User: The target is a response regulator from Leptospira levettii: MIPEENRFVIQKNSSNQRKNKTILVVDDNELNLKVAFQFIRKCGFECQLASNGKEALQIVSKEKISLVLMDLQMPDWDGFVTTEKIRASGIFTPIIALTADVSIDVSNHVKRSGFLDIIHKPFLPEDLVNKIELYAE
The starting minibinder is: QRKPASQMTPKQRRLASLDKLMFETGSRMLPRKLRREAEAAFARGDIAEVRRVYRSGRPAVRDYVEIADEVYDDIANN

Predicted starting complex, target first:
């Protein structure tokens, strides 16, 4: 990644914290992506979308991403595999898990994986914004 | 209440899925009485009534309904 791009973003970011932060939403459900995109943009953040884990890896490798919202249940690369691949590539962007599964087994798996936190679906708008503000770099 | 998915066009299935997503998200943000009203309306397929009940709720619920409406219009018009 190019250090000069990071310096440019940092200079602009000093005066407007939300619009210099890009949130990546990773979900194989197009409607989840569309709704999340509109919500995140209306909150003042930039937003990019990935419909699968391979696309997510490509994006975090090429773009400055402040936070990843990672759906856990996806075909091919699920959210756990995707997060593992991102970390193995030396990328430590904050990642929050999204899941409809409230079981203790999934919660424990998230805790021992490369995720910072978990949001249960369907999520409340307030919870999403609070997590973004807490973790986005 | 709604047509089975096998009897809907792809666009109709997308719109129905969006209605379900809106309902599931919004119902979590309502007081119990309004939640029961929204649940009854959703069960009978009256999505317009679900939207009206949600718009009478907290600002976060109204904002979410407005976003869902924008996505709905985009799907319906494309």
Where do they meet?

Advisor: Binder helices 1 and 4 cover a hydrophobic patch including target V35, F39 and P122 through P125, flanked by charged E30, K34 and K42. All structures and binding outcomes here are computed, with nothing measured in an assay. Each candidate is compared with the parent, the best design so far.

User: Binder L21 grazes target L31, N32 and V35, M29 contacts target L124 and P125, and I67 target F39 and K42. Are L21I, M29Y and I67F together beneficial?

Advisor: No, they are predicted to be detrimental. The candidate cannot be placed reliably, and this result alone singles out no mutation.

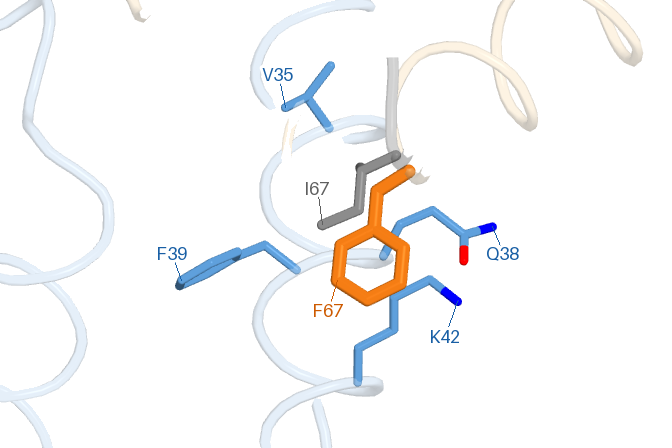
I67F overlaid near target F39 and K42, with the old side chain gray, the new orange and target residues blue. Dashes in these pictures mark polar contacts in a single prediction; the description keeps to bonds found in a majority of the models.

User: L18 brushes target L31 and V35, E24 target P122, and A60 target P125 and E126. Is binding impaired by L18V, E24R and A60Q?

Advisor: Yes, predicted binding is impaired. The pose becomes uncertain, which such faint contacts don't explain.

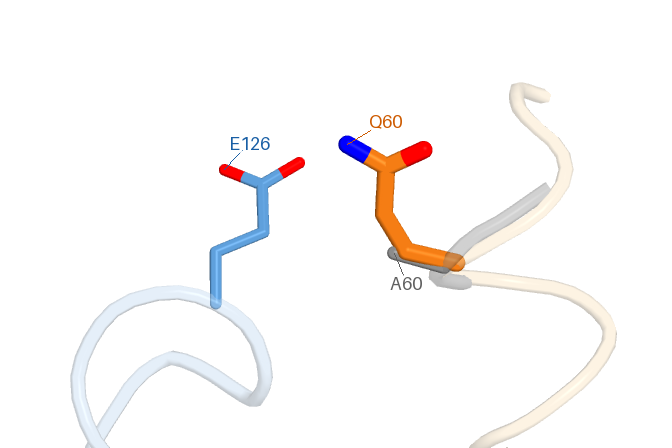
A60Q overlaid near target E126.

User: Consider R14Y, L21I and Y64K. R14 pairs with target E30, L21 grazes target L31, and Y64 contacts target V35 and P125. Do they raise, lower or preserve binding?

Advisor: They lower predicted binding, leaving no dependable pose. Losing a salt bridge or putting charge against a hydrophobic surface could each contribute.

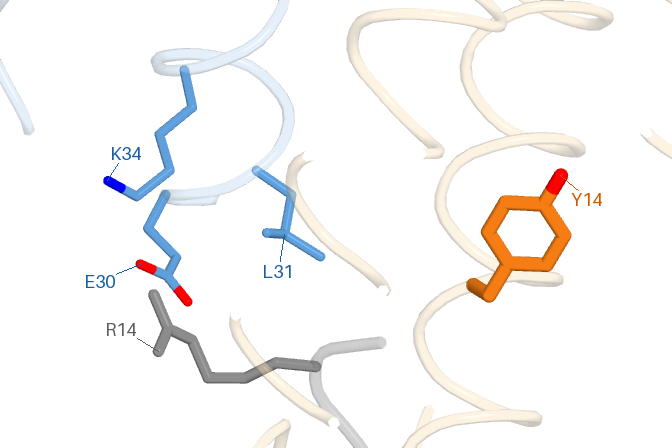
R14Y overlaid near target E30, L31 and K34.

User: D74 forms a salt bridge with target K34. Is D74E beneficial?

Advisor: No, it is predicted to be inconsequential, so the parent stays. Glutamate keeps the bridge, suggesting that the flexible lysine accommodates either acid.

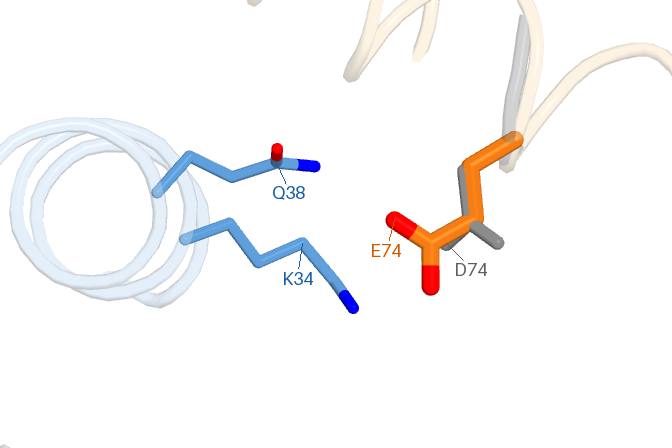
D74E beside target K34 and Q38.

User: R28 hydrogen-bonds to the backbone of target P122, M29 contacts target L124 and P125, and I67 target F39 and K42. Do R28E, M29F and I67L impair binding?

Advisor: No, predicted binding is preserved, and the parent stays. E28 touches target P122 without the hydrogen bond, F29 meets target P122, F123 and L124, and L67 adds target Q38. Either that bond is dispensable or new packing offsets its loss.

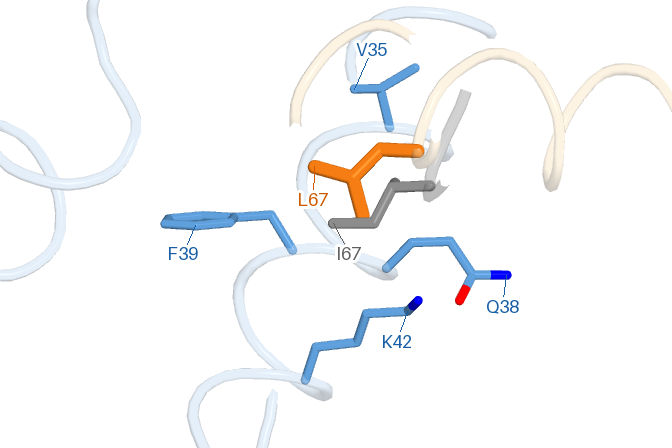
I67L beside target Q38, F39 and K42.

User: Consider R58Y, at a loop residue just reaching target E126. Which way does binding go?

Advisor: Down, in the prediction, with the placement uncertain. Arginine may supply a useful attraction to that glutamate, though the contact is marginal.

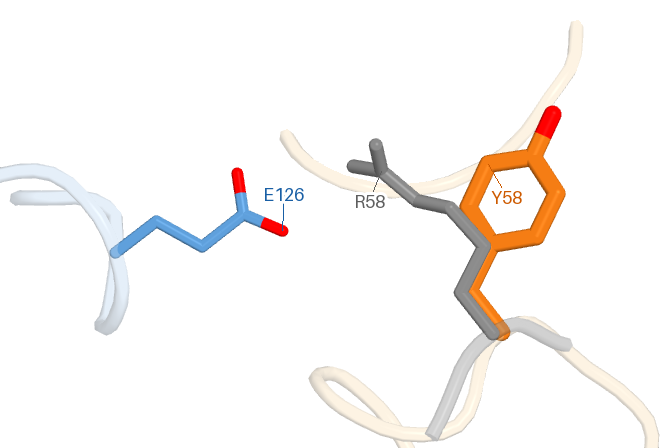
R58Y overlaid near target E126.

User: I67 rests against target F39 and K42. Is I67F alone beneficial?

Advisor: No, it is predicted to be detrimental, and no convincing pose emerges. Since leucine is tolerated alongside other mutations, the rigid ring is probably too bulky. This mutation could account for the first candidate's result.

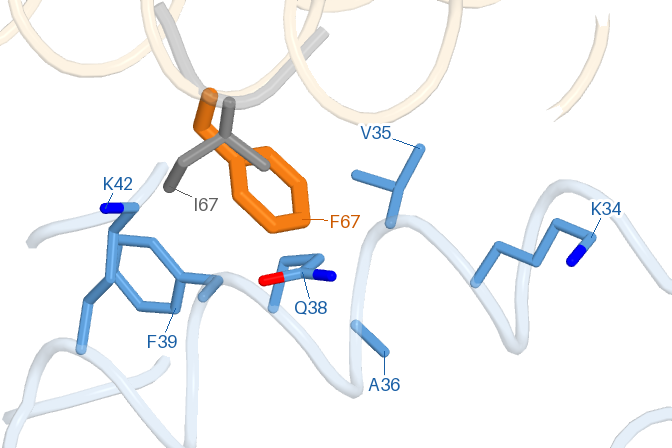
I67F overlaid near target V35, Q38, F39 and K42.

User: L18 skims target L31 and V35, G26 has no regular partner, and I67 meets target F39 and K42. Do L18Q, G26R and I67L impair binding?

Advisor: Yes, predicted binding is impaired and the pose is unresolved. Leucine is tolerated at 67 in another combination, so suspicion leans toward L18Q or G26R.

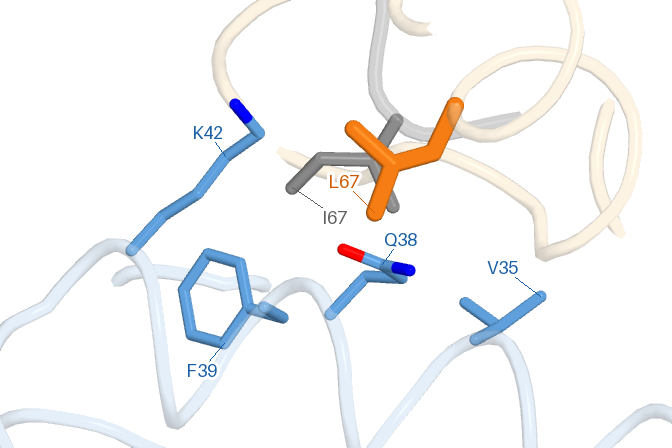
I67L overlaid near target Q38, F39 and K42.

User: Consider L18D, L21K and E70D. Both leucines graze target L31 and V35, and E70 pairs with target K42. What happens?

Advisor: Predicted binding falls, without a trustworthy pose. Charges may suit that hydrophobic surface poorly, and aspartate may be too short for the salt bridge.

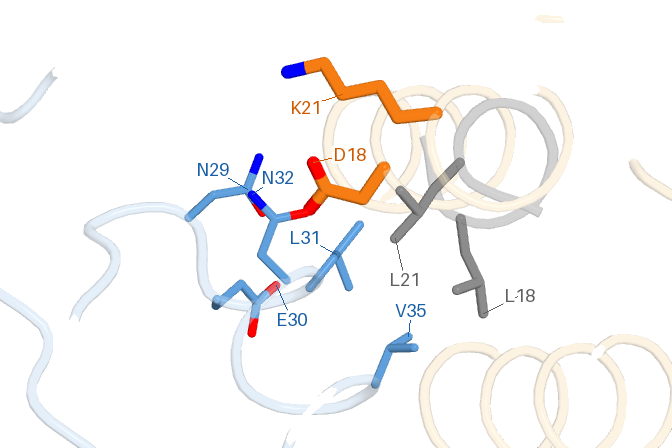
L18D and L21K overlaid near target L31, N32 and V35.

User: M29 lies against target L124 and P125. Is M29L beneficial?

Advisor: No, it is predicted to be inconsequential, and the parent stays. L29 keeps only target L124, and binder R28 loses its hydrogen bond. Binder L21 and I67 gain target L31 and V35 respectively, perhaps compensating.

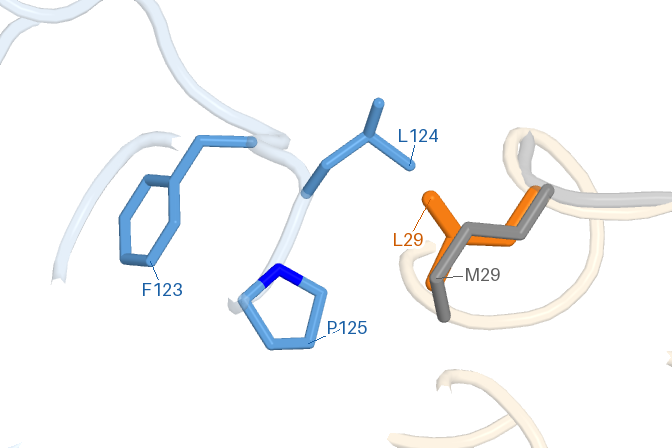
M29L beside target F123, L124 and P125.

User: A68, on helix 4, makes no lasting contact. Does A68Y impair binding?

Advisor: Not at all; predicted binding is greatly enhanced, and this becomes the parent. Y68 reaches target V35, while binder Y64 gains target F39 and binder I67 gains target F8. The ring likely fills space that alanine leaves empty, seating the helix better.

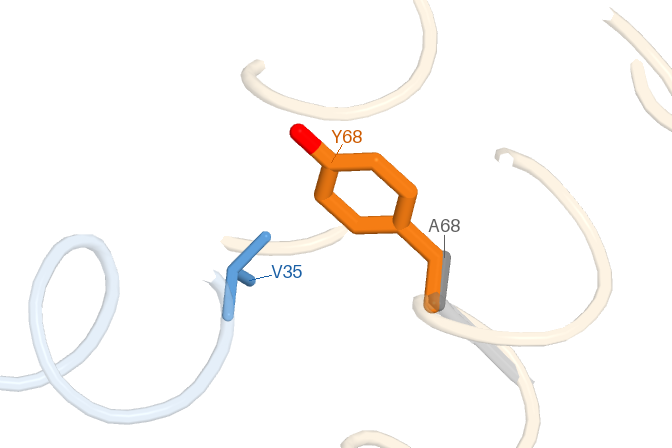
A68Y beside target V35.

User: Consider S17A, where serine only brushes target L31. Does binding change?

Advisor: Predicted binding is preserved, and the mutation is not kept. Alanine brushes the same leucine, though binder Y64 loses target F39. The hydroxyl seems to contribute little.

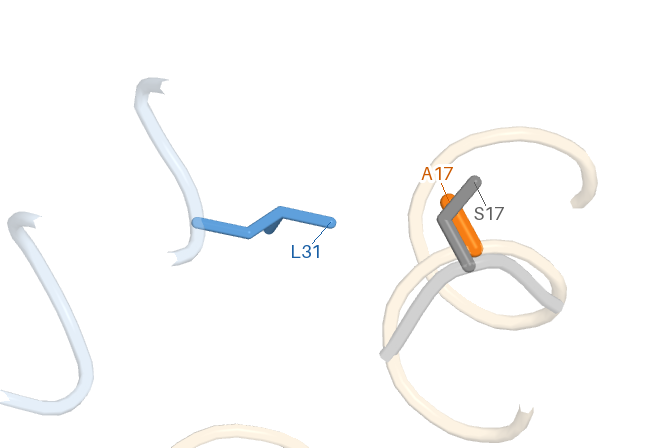
S17A beside target L31.

User: R14 forms a salt bridge with target E30 but lies near the like-charged target K34. Is R14N beneficial?

Advisor: No, it is predicted to be detrimental. Asparagine merely grazes target L31, and binder Y64 loses target F39. The bridge apparently outweighs the repulsion, which also fits the result for the candidate containing R14Y.

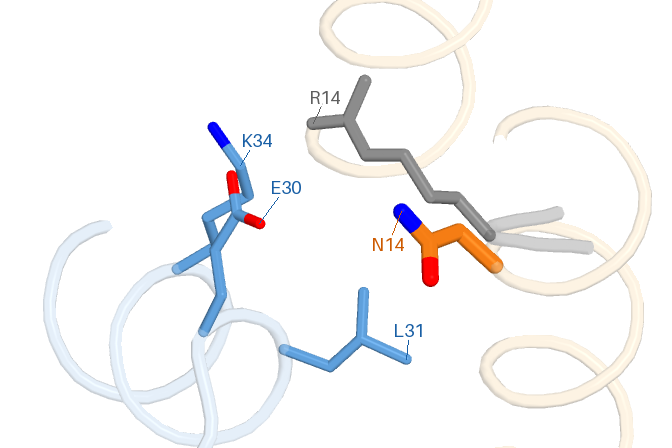
R14N beside target E30, L31 and K34.

User: S17 grazes target L31, A60 grazes target E126, and V65 has no consistent partner. Do S17A, A60S and V65M impair binding?

Advisor: No, predicted binding is preserved, and the parent stays. S60 hydrogen-bonds to target E126, A17 and M65 add no contacts, and binder I67 loses target F8. A new hydrogen bond need not bring a net gain.

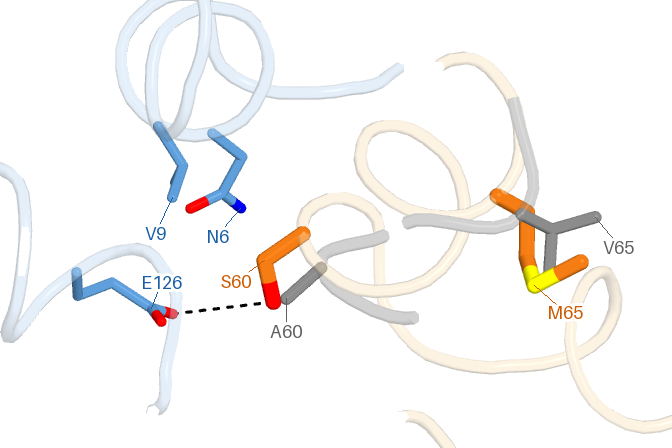
A60S and V65M with target N6, V9 and E126.

User: Consider M22R, at a helix 1 residue with no persistent target contact. What follows?

Advisor: Predicted binding drops sharply. Arginine finds no partner either, so contacts don't explain it. Methionine may support the binder's own fold.

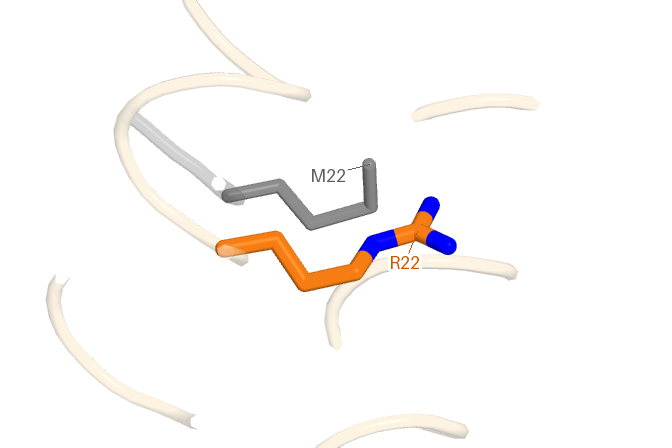
M22R, with no target residue close enough to draw.

User: Q12 and Y54 don't regularly touch the target, and A60 skims target E126. Are Q12E, Y54L and A60S beneficial?

Advisor: Yes, they are predicted to be beneficial, and all enter the parent. S60 hydrogen-bonds to target E126 and meets target P125, while binder L21 settles against target L31 and N32. E12 and L54 still have no partners. A60S also appears in a neutral combination, so no single mutation earns the credit.

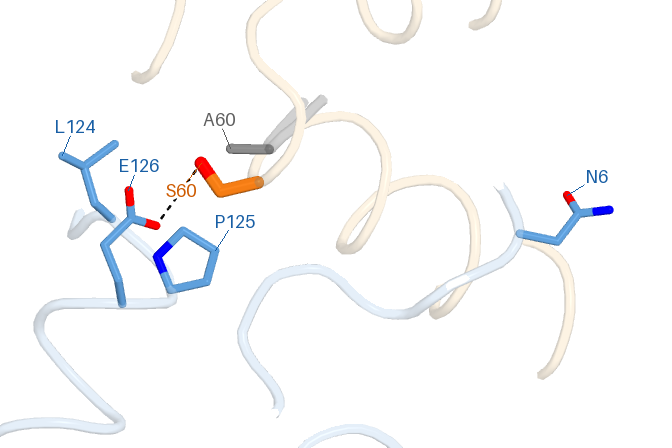
A60S beside target L124, P125 and E126.

User: Y64 now contacts target F39 and P125. Does Y64M impair binding?

Advisor: Not at all; predicted binding is enhanced, making this the parent. M64 holds no stable contact itself, but binder M29 gains target P122 and F123, and binder E66 forms a salt bridge with target K42. Removing the ring may let both helices settle, while methionine, unlike the earlier lysine, stays nonpolar.

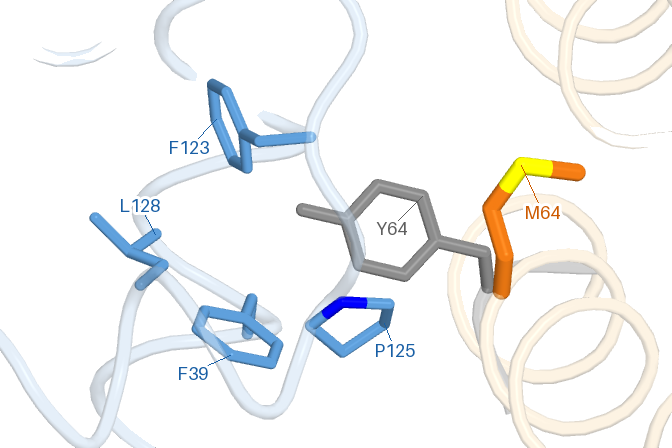
Y64M near target F39, F123, P125 and L128.

User: Consider L18Y, where leucine lightly touches target L31 and V35. Does it raise, lower or preserve binding?

Advisor: It lowers predicted binding greatly. Tyrosine just grazes target L31, binder E66 loses its salt bridge, and binder I67 and E70 lose their packing against target Q38. The ring may displace helix 4. Valine, glutamine and aspartate here also accompany setbacks, so leucine's particular shape may matter.

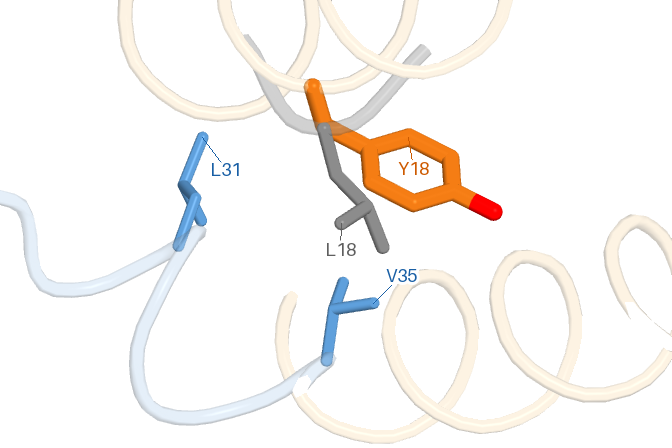
L18Y beside target L31 and V35.

User: V71 nestles against target K34, V35 and Q38. Is V71Y beneficial?

Advisor: No, it is predicted to be strongly detrimental, and the binder's position becomes uncertain. Valine already fits closely, probably leaving no room for a ring.

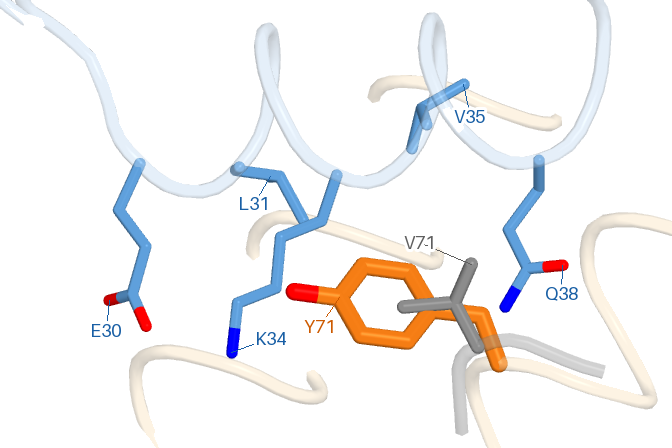
V71Y overlaid near target K34, V35 and Q38.

User: Which design is best overall?

Advisor: The one carrying Q12E, Y54L, A60S, Y64M and A68Y. It is predicted to bind far better than the start, with a confidently modelled interface.

Its sequence is: QRKPASQMTPKERRLASLDKLMFETGSRMLPRKLRREAEAAFARGDIAEVRRVLRSGRPSVRDMVEIYDEVYDDIANN

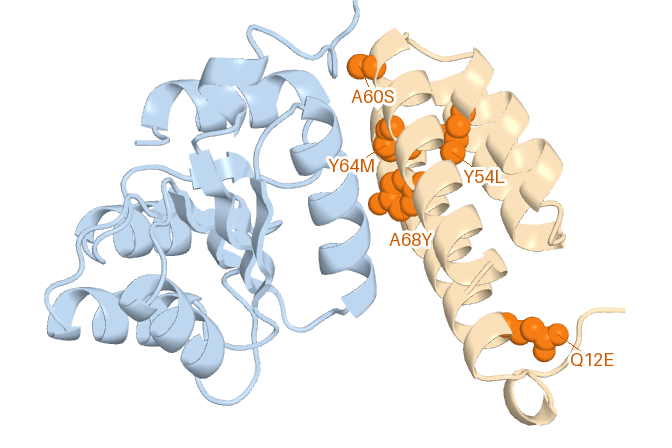
The final complex, with the target pale blue, the binder pale orange and changed side chains as orange spheres.

User: What does this target want from a binder?

Advisor: The predictions favor a closely fitted hydrophobic center. On helix 4, that means tyrosine at 68 over target V35, an aliphatic residue at 67 against target Q38, F39 and K42, and compact valine at 71. At 64, methionine is preferred to tyrosine once Y68 is present. On helix 1, L21 covers target L31, and position 29 meets target P122 through L124, with methionine, leucine and apparently phenylalanine all acceptable.

Around that center, they favor complementary charges: R14 for target E30, E66 and E70 for target K42, and either acid at 74 for target K34.

They disfavor phenylalanine at 67, tyrosine at 18, 58 or 71, asparagine at 14 and arginine at 22. An aromatic ring seems to help where there is space to fill, and residues that hardly touch the target can still be costly to change.